# Side-chain changes in a minibinder for 2'-deoxynucleoside 5'-phosphate N-hydrolase 1

The binder covers a mostly helical surface where tryptophans and other hydrophobic side chains lie among arginines and a glutamate. This surface belongs to 2'-deoxynucleoside 5'-phosphate N-hydrolase 1 from the PVC group of bacteria.

Target sequence: MRFFLAGIMQGSNRGDTLEEQDYRGQLTKLLNEYFQGSEIYDPLQGNEGSLGYNDETARATFVGHNQMCREVDVVVAYVPEASMGTAIEIWEAYSHGKVVISISPLARNWVIRLCSHYVCEDLAAFEAALSSQQIQQTISEQLT

Starting 80-residue minibinder: SELLSPEELFPEFMEKFAKLLENPNINEKEMEKAMEELRELVERNKGNIDPEDYEEFMEMMKDMEAYFQEFMEEYEKSSQ

This is the structural model for those sequences.
């Protein structure tokens, strides 16, 4: 099973604390625990020090991430605050028949509300939903 | 000429926005026109949209405008 970790660090990278950046490590650990043998794609892995720039164009990076969202099985989106880049990634997955699990307090946000197959308020709720098999059930129901 | 719900408005909106951003020839005027057309569509249907959903639409439009500006700045920088 292939997972894509959606979640923008735009505002969180401007002198941000390391605790806010650790959510990707926590997600990877939980997914490896509950979905052994899965592939986990983190578009920001190893690129935190070069955010917003490398040898590729910003458009090429944007297009590449959207393509991955259309091709994986499940997108896990961490959305503590509104982010249009993440919203587009969620949309690309949802509109192409992929499973979207959102971790966000933004229950009224149109992307979160309309394009998520399961919504967790925060990381603790996500872990509880894994432990109670709710995430696994949602994925199984959508992929069959 | 039936009025659109959020479930109908949002997919058309996102599909159009995502396609415009992936178009290598997109320009600022074309995006501004597309966003204005979507705003006008929602305004014409305001009476059938829940006030909280309308507020969420307005927030989304603001976020899209900000994102488009950041995207165009990065696009121009990468093209030079």
């Amino acid at each position: 099973m292939r997972f894509f970790l959606a979640g923008i660090m735009q505002g969180s990278n401007r002198g941000d604390t390391l605790e806010e950046q650790d959510y990707r490590g926590q997600l990877t650990k939980l997914l490896n625990e509950y979905f052994q043998g899965s592939e986990i794609y983190d578009p920001l892995q190893g690129n935190e020090g070069s955010l917003g720039y490398n040898d590729e164009t910003a458009r090429a990076t944007f297009v590449g991430h959207n393509q991955m969202c259309r091709e994986v099985d499940v997108v896990v989106a961490y959305v503590p605050e509104a982010s249009m880049g993440t919203a587009i990634e969620i949309w690309e997955a949802y509109s192409h028949g992929k499973v979207v699990i959102s971790i966000s307090p933004l229950a009224r946000n149109w992307v979160i509300r309309l394009c998520s197959h399961y919504v967790c308020e925060d990381l603790a709720a996500f872990e509880a939903a894994l432990s109670s098999q709710q995430i696994q059930q949602t994925i199984s129901e959508q992929l069959t | 000429s039936e009025l659109l719900s959020p479930e109908e408005l949002f997919p058309e909106f996102m599909e159009k926005f995502a396609k415009l951003l992936e178009n290598p020839n997109i320009n600022e005027k074309e995006m501004e026109k597309a966003m204005e057309e979507l705003r006008e569509l929602v305004e014409r249907n305001k009476g059938n949209i829940d006030p909280e959903d309308y507020e969420e639409f307005m927030e989304m439009m603001k976020d899209m405008e900000a994102y488009f500006q950041e995207f165009m700045e990065e696009y121009e920088k990468s093209s030079q």

Binder helix 1 runs across target L114, W110, W91, I88 and F62, while helix 3 passes target R108, W110, M84 and F62. All structures are computed, and every statement about binding comes from a prediction rather than a measurement. Each variant is compared with the parent sequence, the best design at that point.

## 1. M14F

Binder M14, in helix 1, rests against target I88 and W91. Carrying M14F, the binder is predicted to attach about as firmly as before, so the parent stays. The ring also reaches target M84 and A87, but contacts lost elsewhere may offset this.

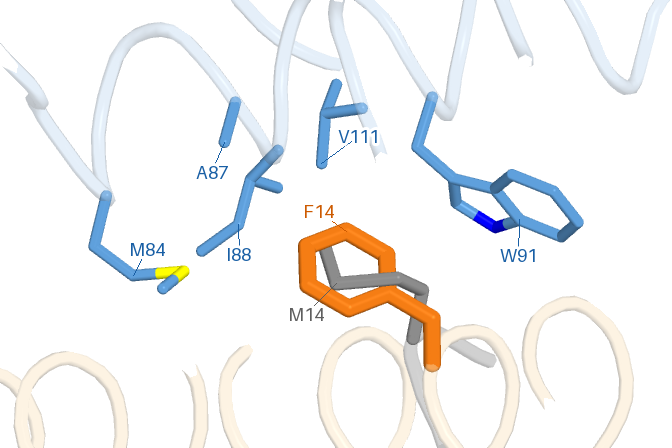
M14F, with the old side chain in gray, the new one in orange, and target M84, A87, I88, W91 and V111 in blue. Only one of the repeated predictions is pictured each time, with dashes for its possible hydrogen bonds; the description keeps to bonds found in a majority of the models.

## 2. D63W

Binder D63, in helix 3, grazes target A82 and M84. Bearing D63W, the binder is predicted to bind less strongly. The tryptophan meets target A82, but binder F10 loses target W91 and binder Y67 loses target F62, suggesting that the bulk disturbs packing elsewhere.

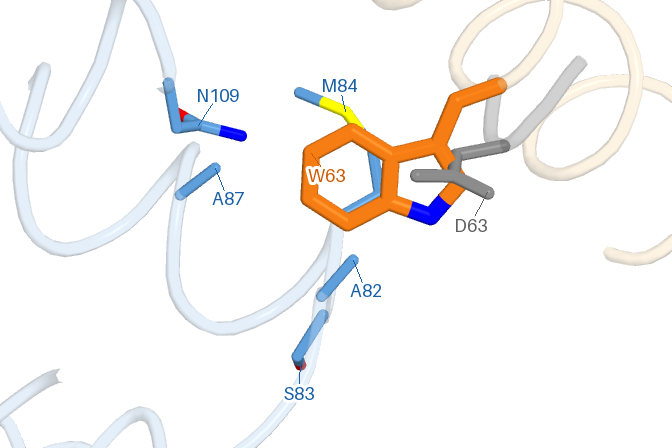
D63W beside target A82, S83, M84, A87 and N109.

## 3. F57L

Binder F57, in helix 3, lies against target W110. The predicted effect of F57L is to improve binding, and this variant becomes the parent sequence. Leucine keeps the contact, while binder I49, L21 and M60 gain target W110, I88 and M84, respectively. A few other contacts disappear, but the smaller side chain may let the helices settle better overall.

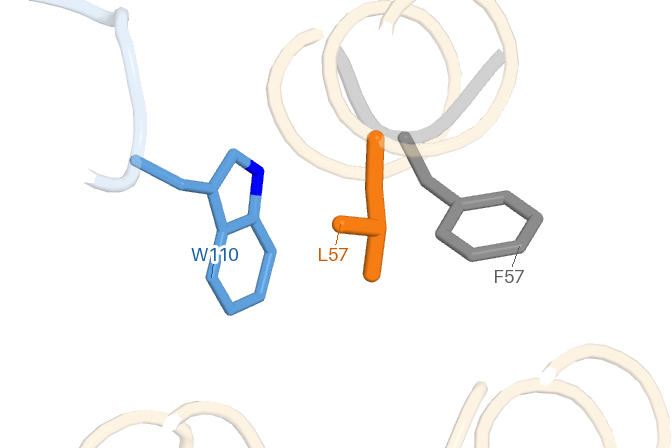
F57L beside target W110.

## 4. E15I

Binder E15, in helix 1, only brushes target W91. Carrying E15I, the binder is expected to attach far less firmly. No reliable bound arrangement emerges, so contacts cannot explain the drop. Losing a charged, helix-friendly residue for a β-branched hydrophobic one may contribute.

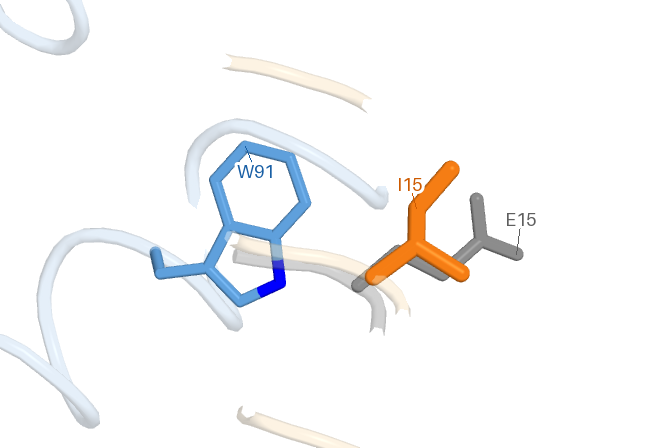
E15I near target W91.

## 5. E7V

In the parent sequence, E7 of helix 1 makes marginal contact with target L114. With the E7V substitution, the binder binds less strongly in the prediction. Valine engages L114 no better, and the contacts gained with F57L disappear, perhaps because valine suits the start of this helix poorly.

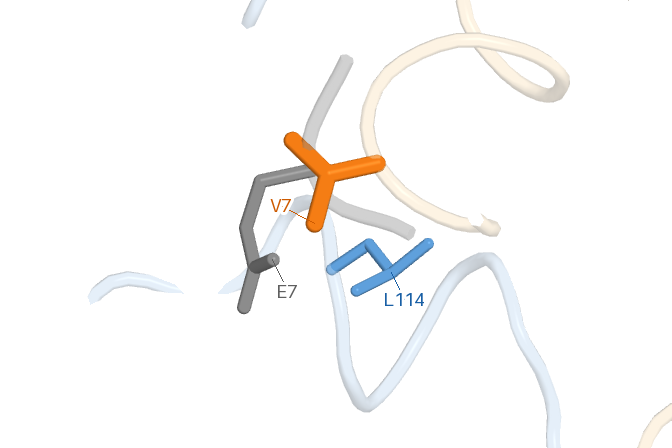
E7V near target L114.

## 6. L21V

Binder L21, in helix 1, sits against target F62 and I88. What L21V does to computed binding is reduce it. Valine retains both partners and shows a backbone hydrogen bond to target R59. No lost contact explains the result, though the shorter side chain may fill the space less well.

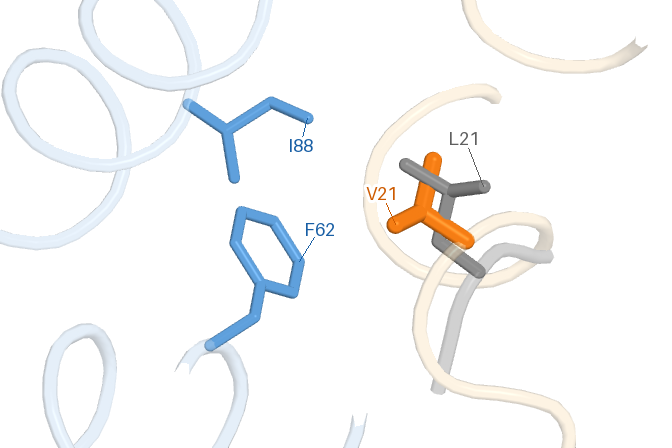
L21V with target F62 and I88.

## 7. D53Q

Binder D53, in helix 3, forms salt bridges with target R108 and R113, and meets target W110 through packing and a backbone hydrogen bond. Carrying D53Q, the binder is predicted to hold on far less firmly. It can no longer be placed on the target with confidence. Neutral glutamine cannot form salt bridges, which suggests that the aspartate anchors this region.

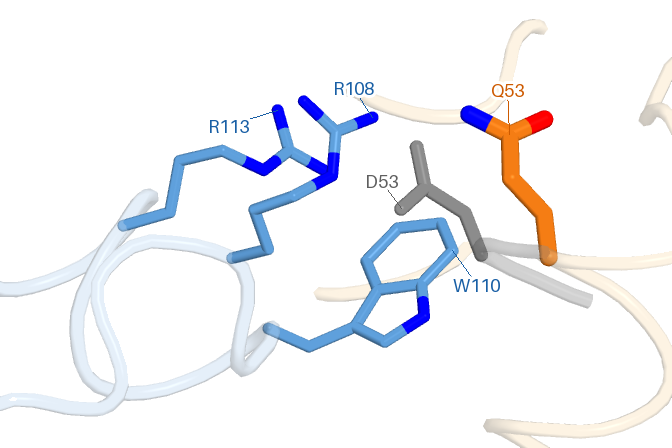
D53Q with target R108, W110 and R113.

## 8. E15N

Binder E15 again starts at the edge of target W91. Bearing E15N, the binder is modelled as binding less strongly. Asparagine makes fuller contact with W91, but binder M60 loses target M84. Both asparagine and isoleucine remove a charge and favor helices less than glutamate does, so either property could matter.

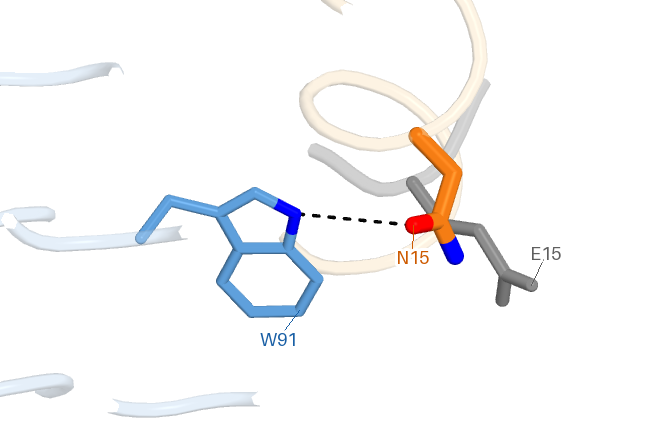
E15N near target W91.

## 9. A18M

Binder A18, in helix 1, scarcely reaches target W91 and E92. The effect of A18M on predicted binding is a large improvement, and it joins F57L in the parent sequence. Methionine lies against target I88, W91 and E92, with no contacts lost elsewhere. Its long, flexible side chain probably fills space that alanine leaves empty.

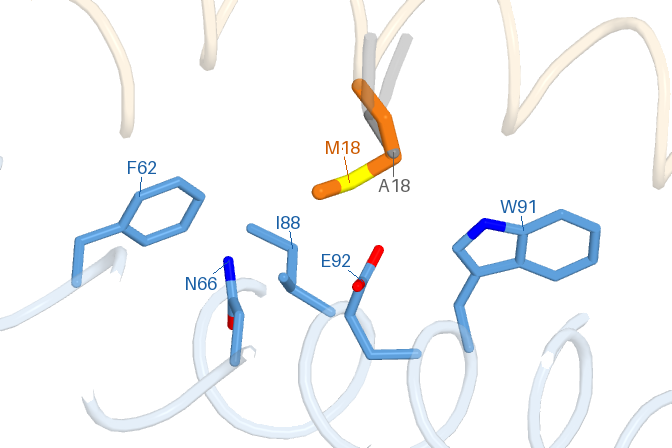
A18M among target F62, N66, I88, W91 and E92.

## 10. F71M

Binder F71, in helix 3, leans on target F62. Carrying F71M, the binder is expected to attach with roughly equal firmness, and the parent keeps F71. Methionine preserves the contact, so an aromatic ring appears unnecessary here.

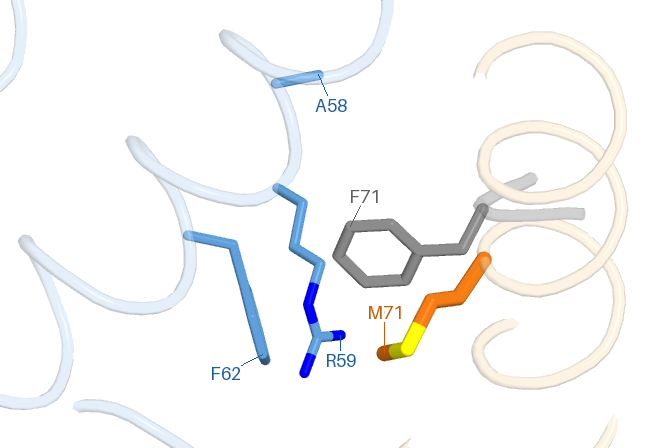
F71M with target A58, R59 and F62.

## 11. M14F

In the current parent sequence, M14 contacts target W91. Bearing M14F, the binder binds with essentially unchanged predicted strength, so methionine stays. The ring adds target M84, A87, I88 and V111, while binder L21 loses I88. As in variant 1, packing may be redistributed without being improved.

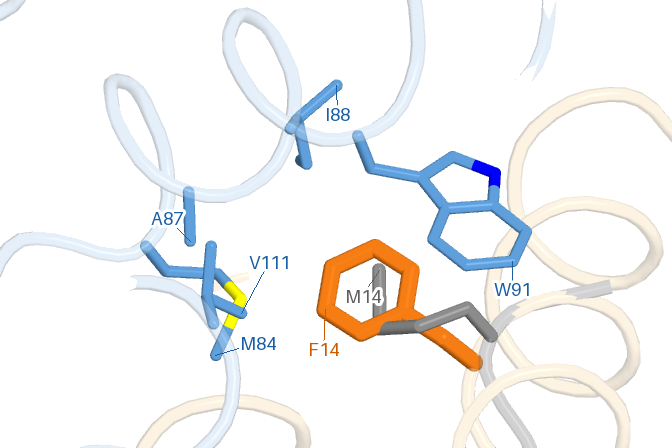
M14F among target M84, A87, I88, W91 and V111.

## 12. P11R

Binder P11, in helix 1, rests on target W91. Relative to the parent sequence, P11R reduces predicted binding. Arginine still meets W91, as binder F10 now does, but binder E7 loses target L114. Proline may help set the local shape of the helix.

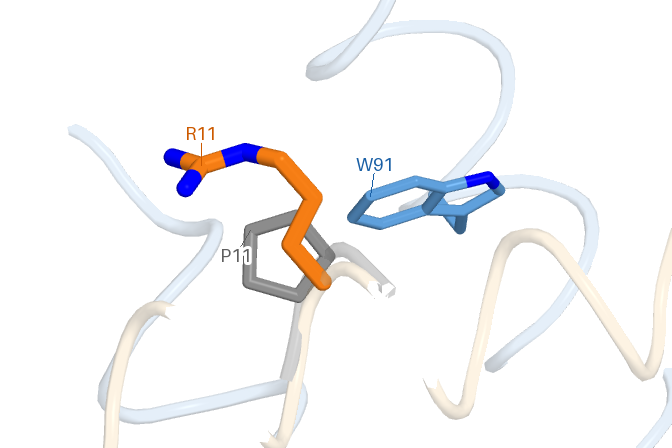
P11R beside target W91.

## 13. K77R

Binder K77, late in helix 3, has no consistent contact with the target. Carrying K77R, the binder is predicted to attach about as firmly, and the parent is unchanged. Arginine keeps the charge and also finds no steady partner, which probably explains the result.

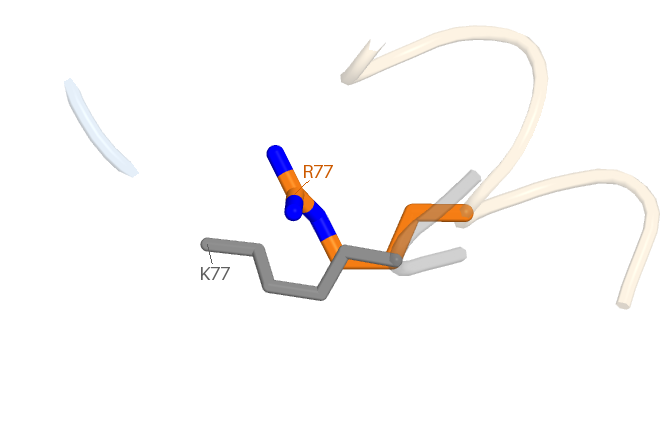
K77R, with the old binder laid onto the new pose and no target residue close enough to draw.

## 14. M64F

Binder M64, in helix 3, touches target M84. Bearing M64F, the binder is expected to bind less strongly. Phenylalanine keeps that contact and binder D63 joins it, but binder F17 loses it. The rigid ring may crowd a spot shared by both helices.

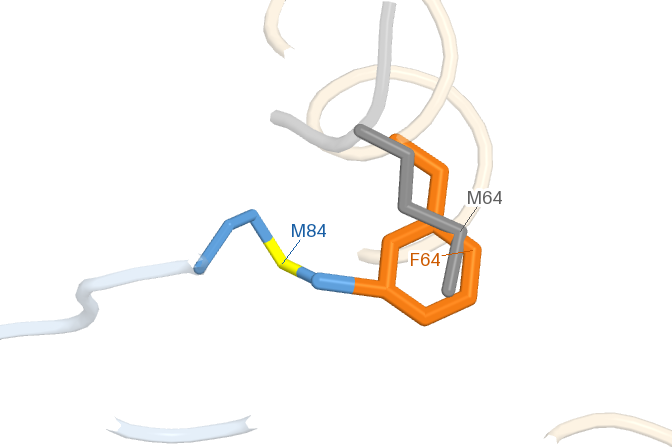
M64F beside target M84.

## 15. E56D

Binder E56, in helix 3, lies along target R108, N109 and W110. What E56D does to modelled binding is weaken it. Aspartate only skims R108 and W110, and binder E52 stops packing against R108. Since the charge is conserved, the shorter reach is a likely cause.

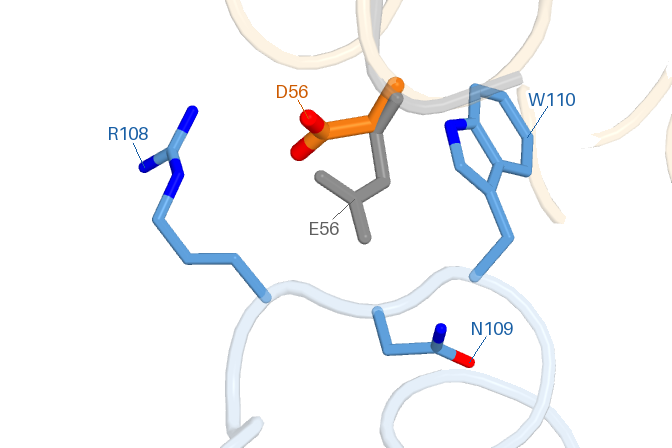
E56D with target R108, N109 and W110.

## 16. N25G

Binder N25 sits in a loop and makes no lasting target contact. Carrying N25G, the binder attaches with much the same predicted firmness, and the parent keeps N25. Glycine makes no stable contact either, and the loop seems to tolerate its flexibility.

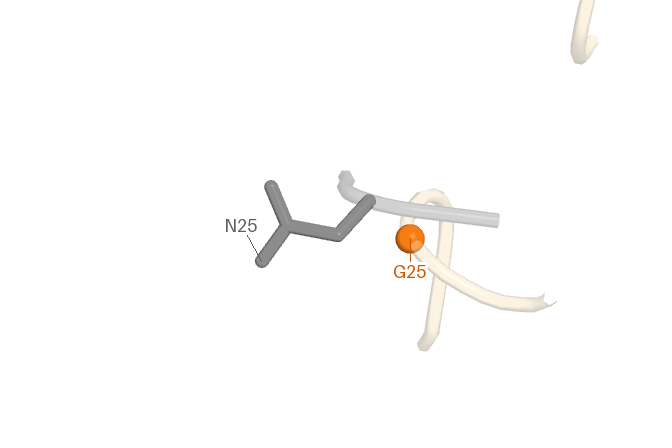
N25G, with no target residue close enough to draw.

## 17. M18V

Binder M18 spans target I88, W91 and E92. Bearing M18V, the binder is predicted to bind less strongly. Valine reaches only I88, which binder L21 now loses. Like alanine, it seems too short to fill this site.

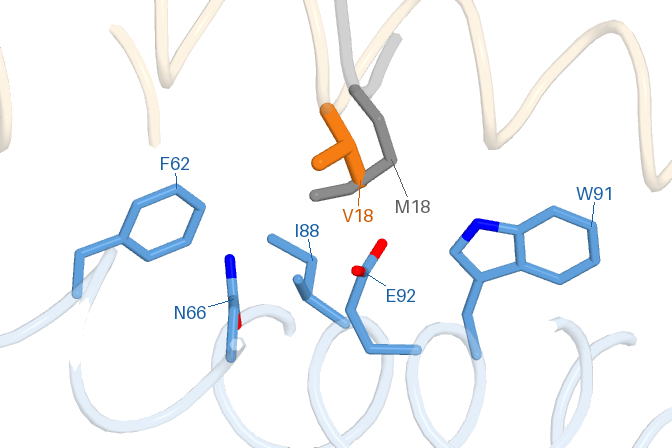
M18V among target F62, N66, I88, W91 and E92.

## 18. E52Q

Binder E52, in helix 3, lies against target R108 and forms a salt bridge with it. E52Q does essentially nothing to predicted binding and is not kept. Glutamine retains the packing without the salt bridge, perhaps at little cost because binder D50 and D53 also pair with R108.

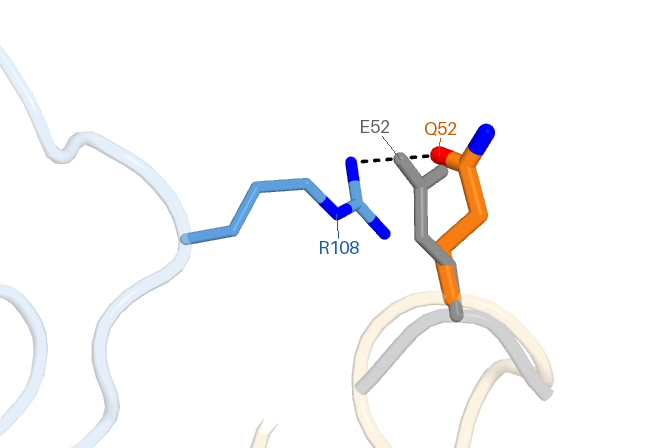
E52Q beside target R108.

## The final design

The best design carries F57L and A18M, and is predicted to bind far better than the starting sequence.

Final sequence: SELLSPEELFPEFMEKFMKLLENPNINEKEMEKAMEELRELVERNKGNIDPEDYEELMEMMKDMEAYFQEFMEEYEKSSQ

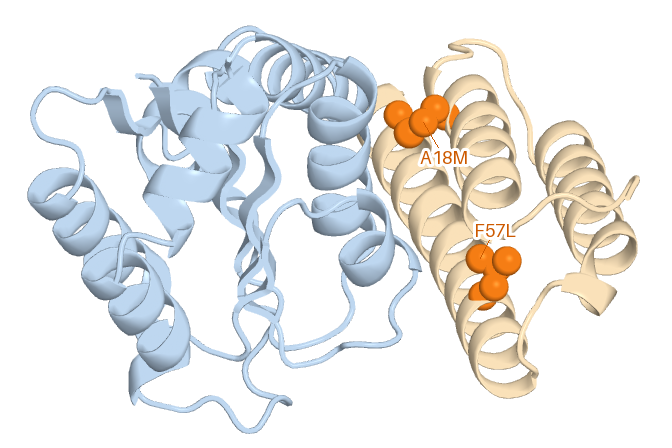
The final complex, with the target in pale blue, the binder in pale orange, and binder M18 and L57 as orange spheres.

## What this target wants from a binder

The predictions favor hydrophobic side chains sized to their sites. Binder position 18 does best with methionine, long enough to span target I88, W91 and E92, whereas position 57 prefers leucine to the larger phenylalanine against target W110. Leucine is favored over valine at binder position 21, facing target F62 and I88, and methionine over phenylalanine at position 64, facing target M84. Binder F10, F17 and Y67 also line the modelled interface but are untested.

At the target's R108 to R113 stretch, the predictions favor an acid at binder position 53 to pair with both arginines, and the reach of glutamate at position 56. Binder positions 14, 25, 52, 71 and 77 tolerate the substitutions tried.

The predictions argue against neutralizing binder D53, shortening M18, L21 or E56, or putting bulky rings at positions 63 and 64. They also favor keeping binder E7, P11 and E15, however modest their contacts look. Touching more of the target is not enough to improve predicted binding, particularly when existing packing is lost in exchange.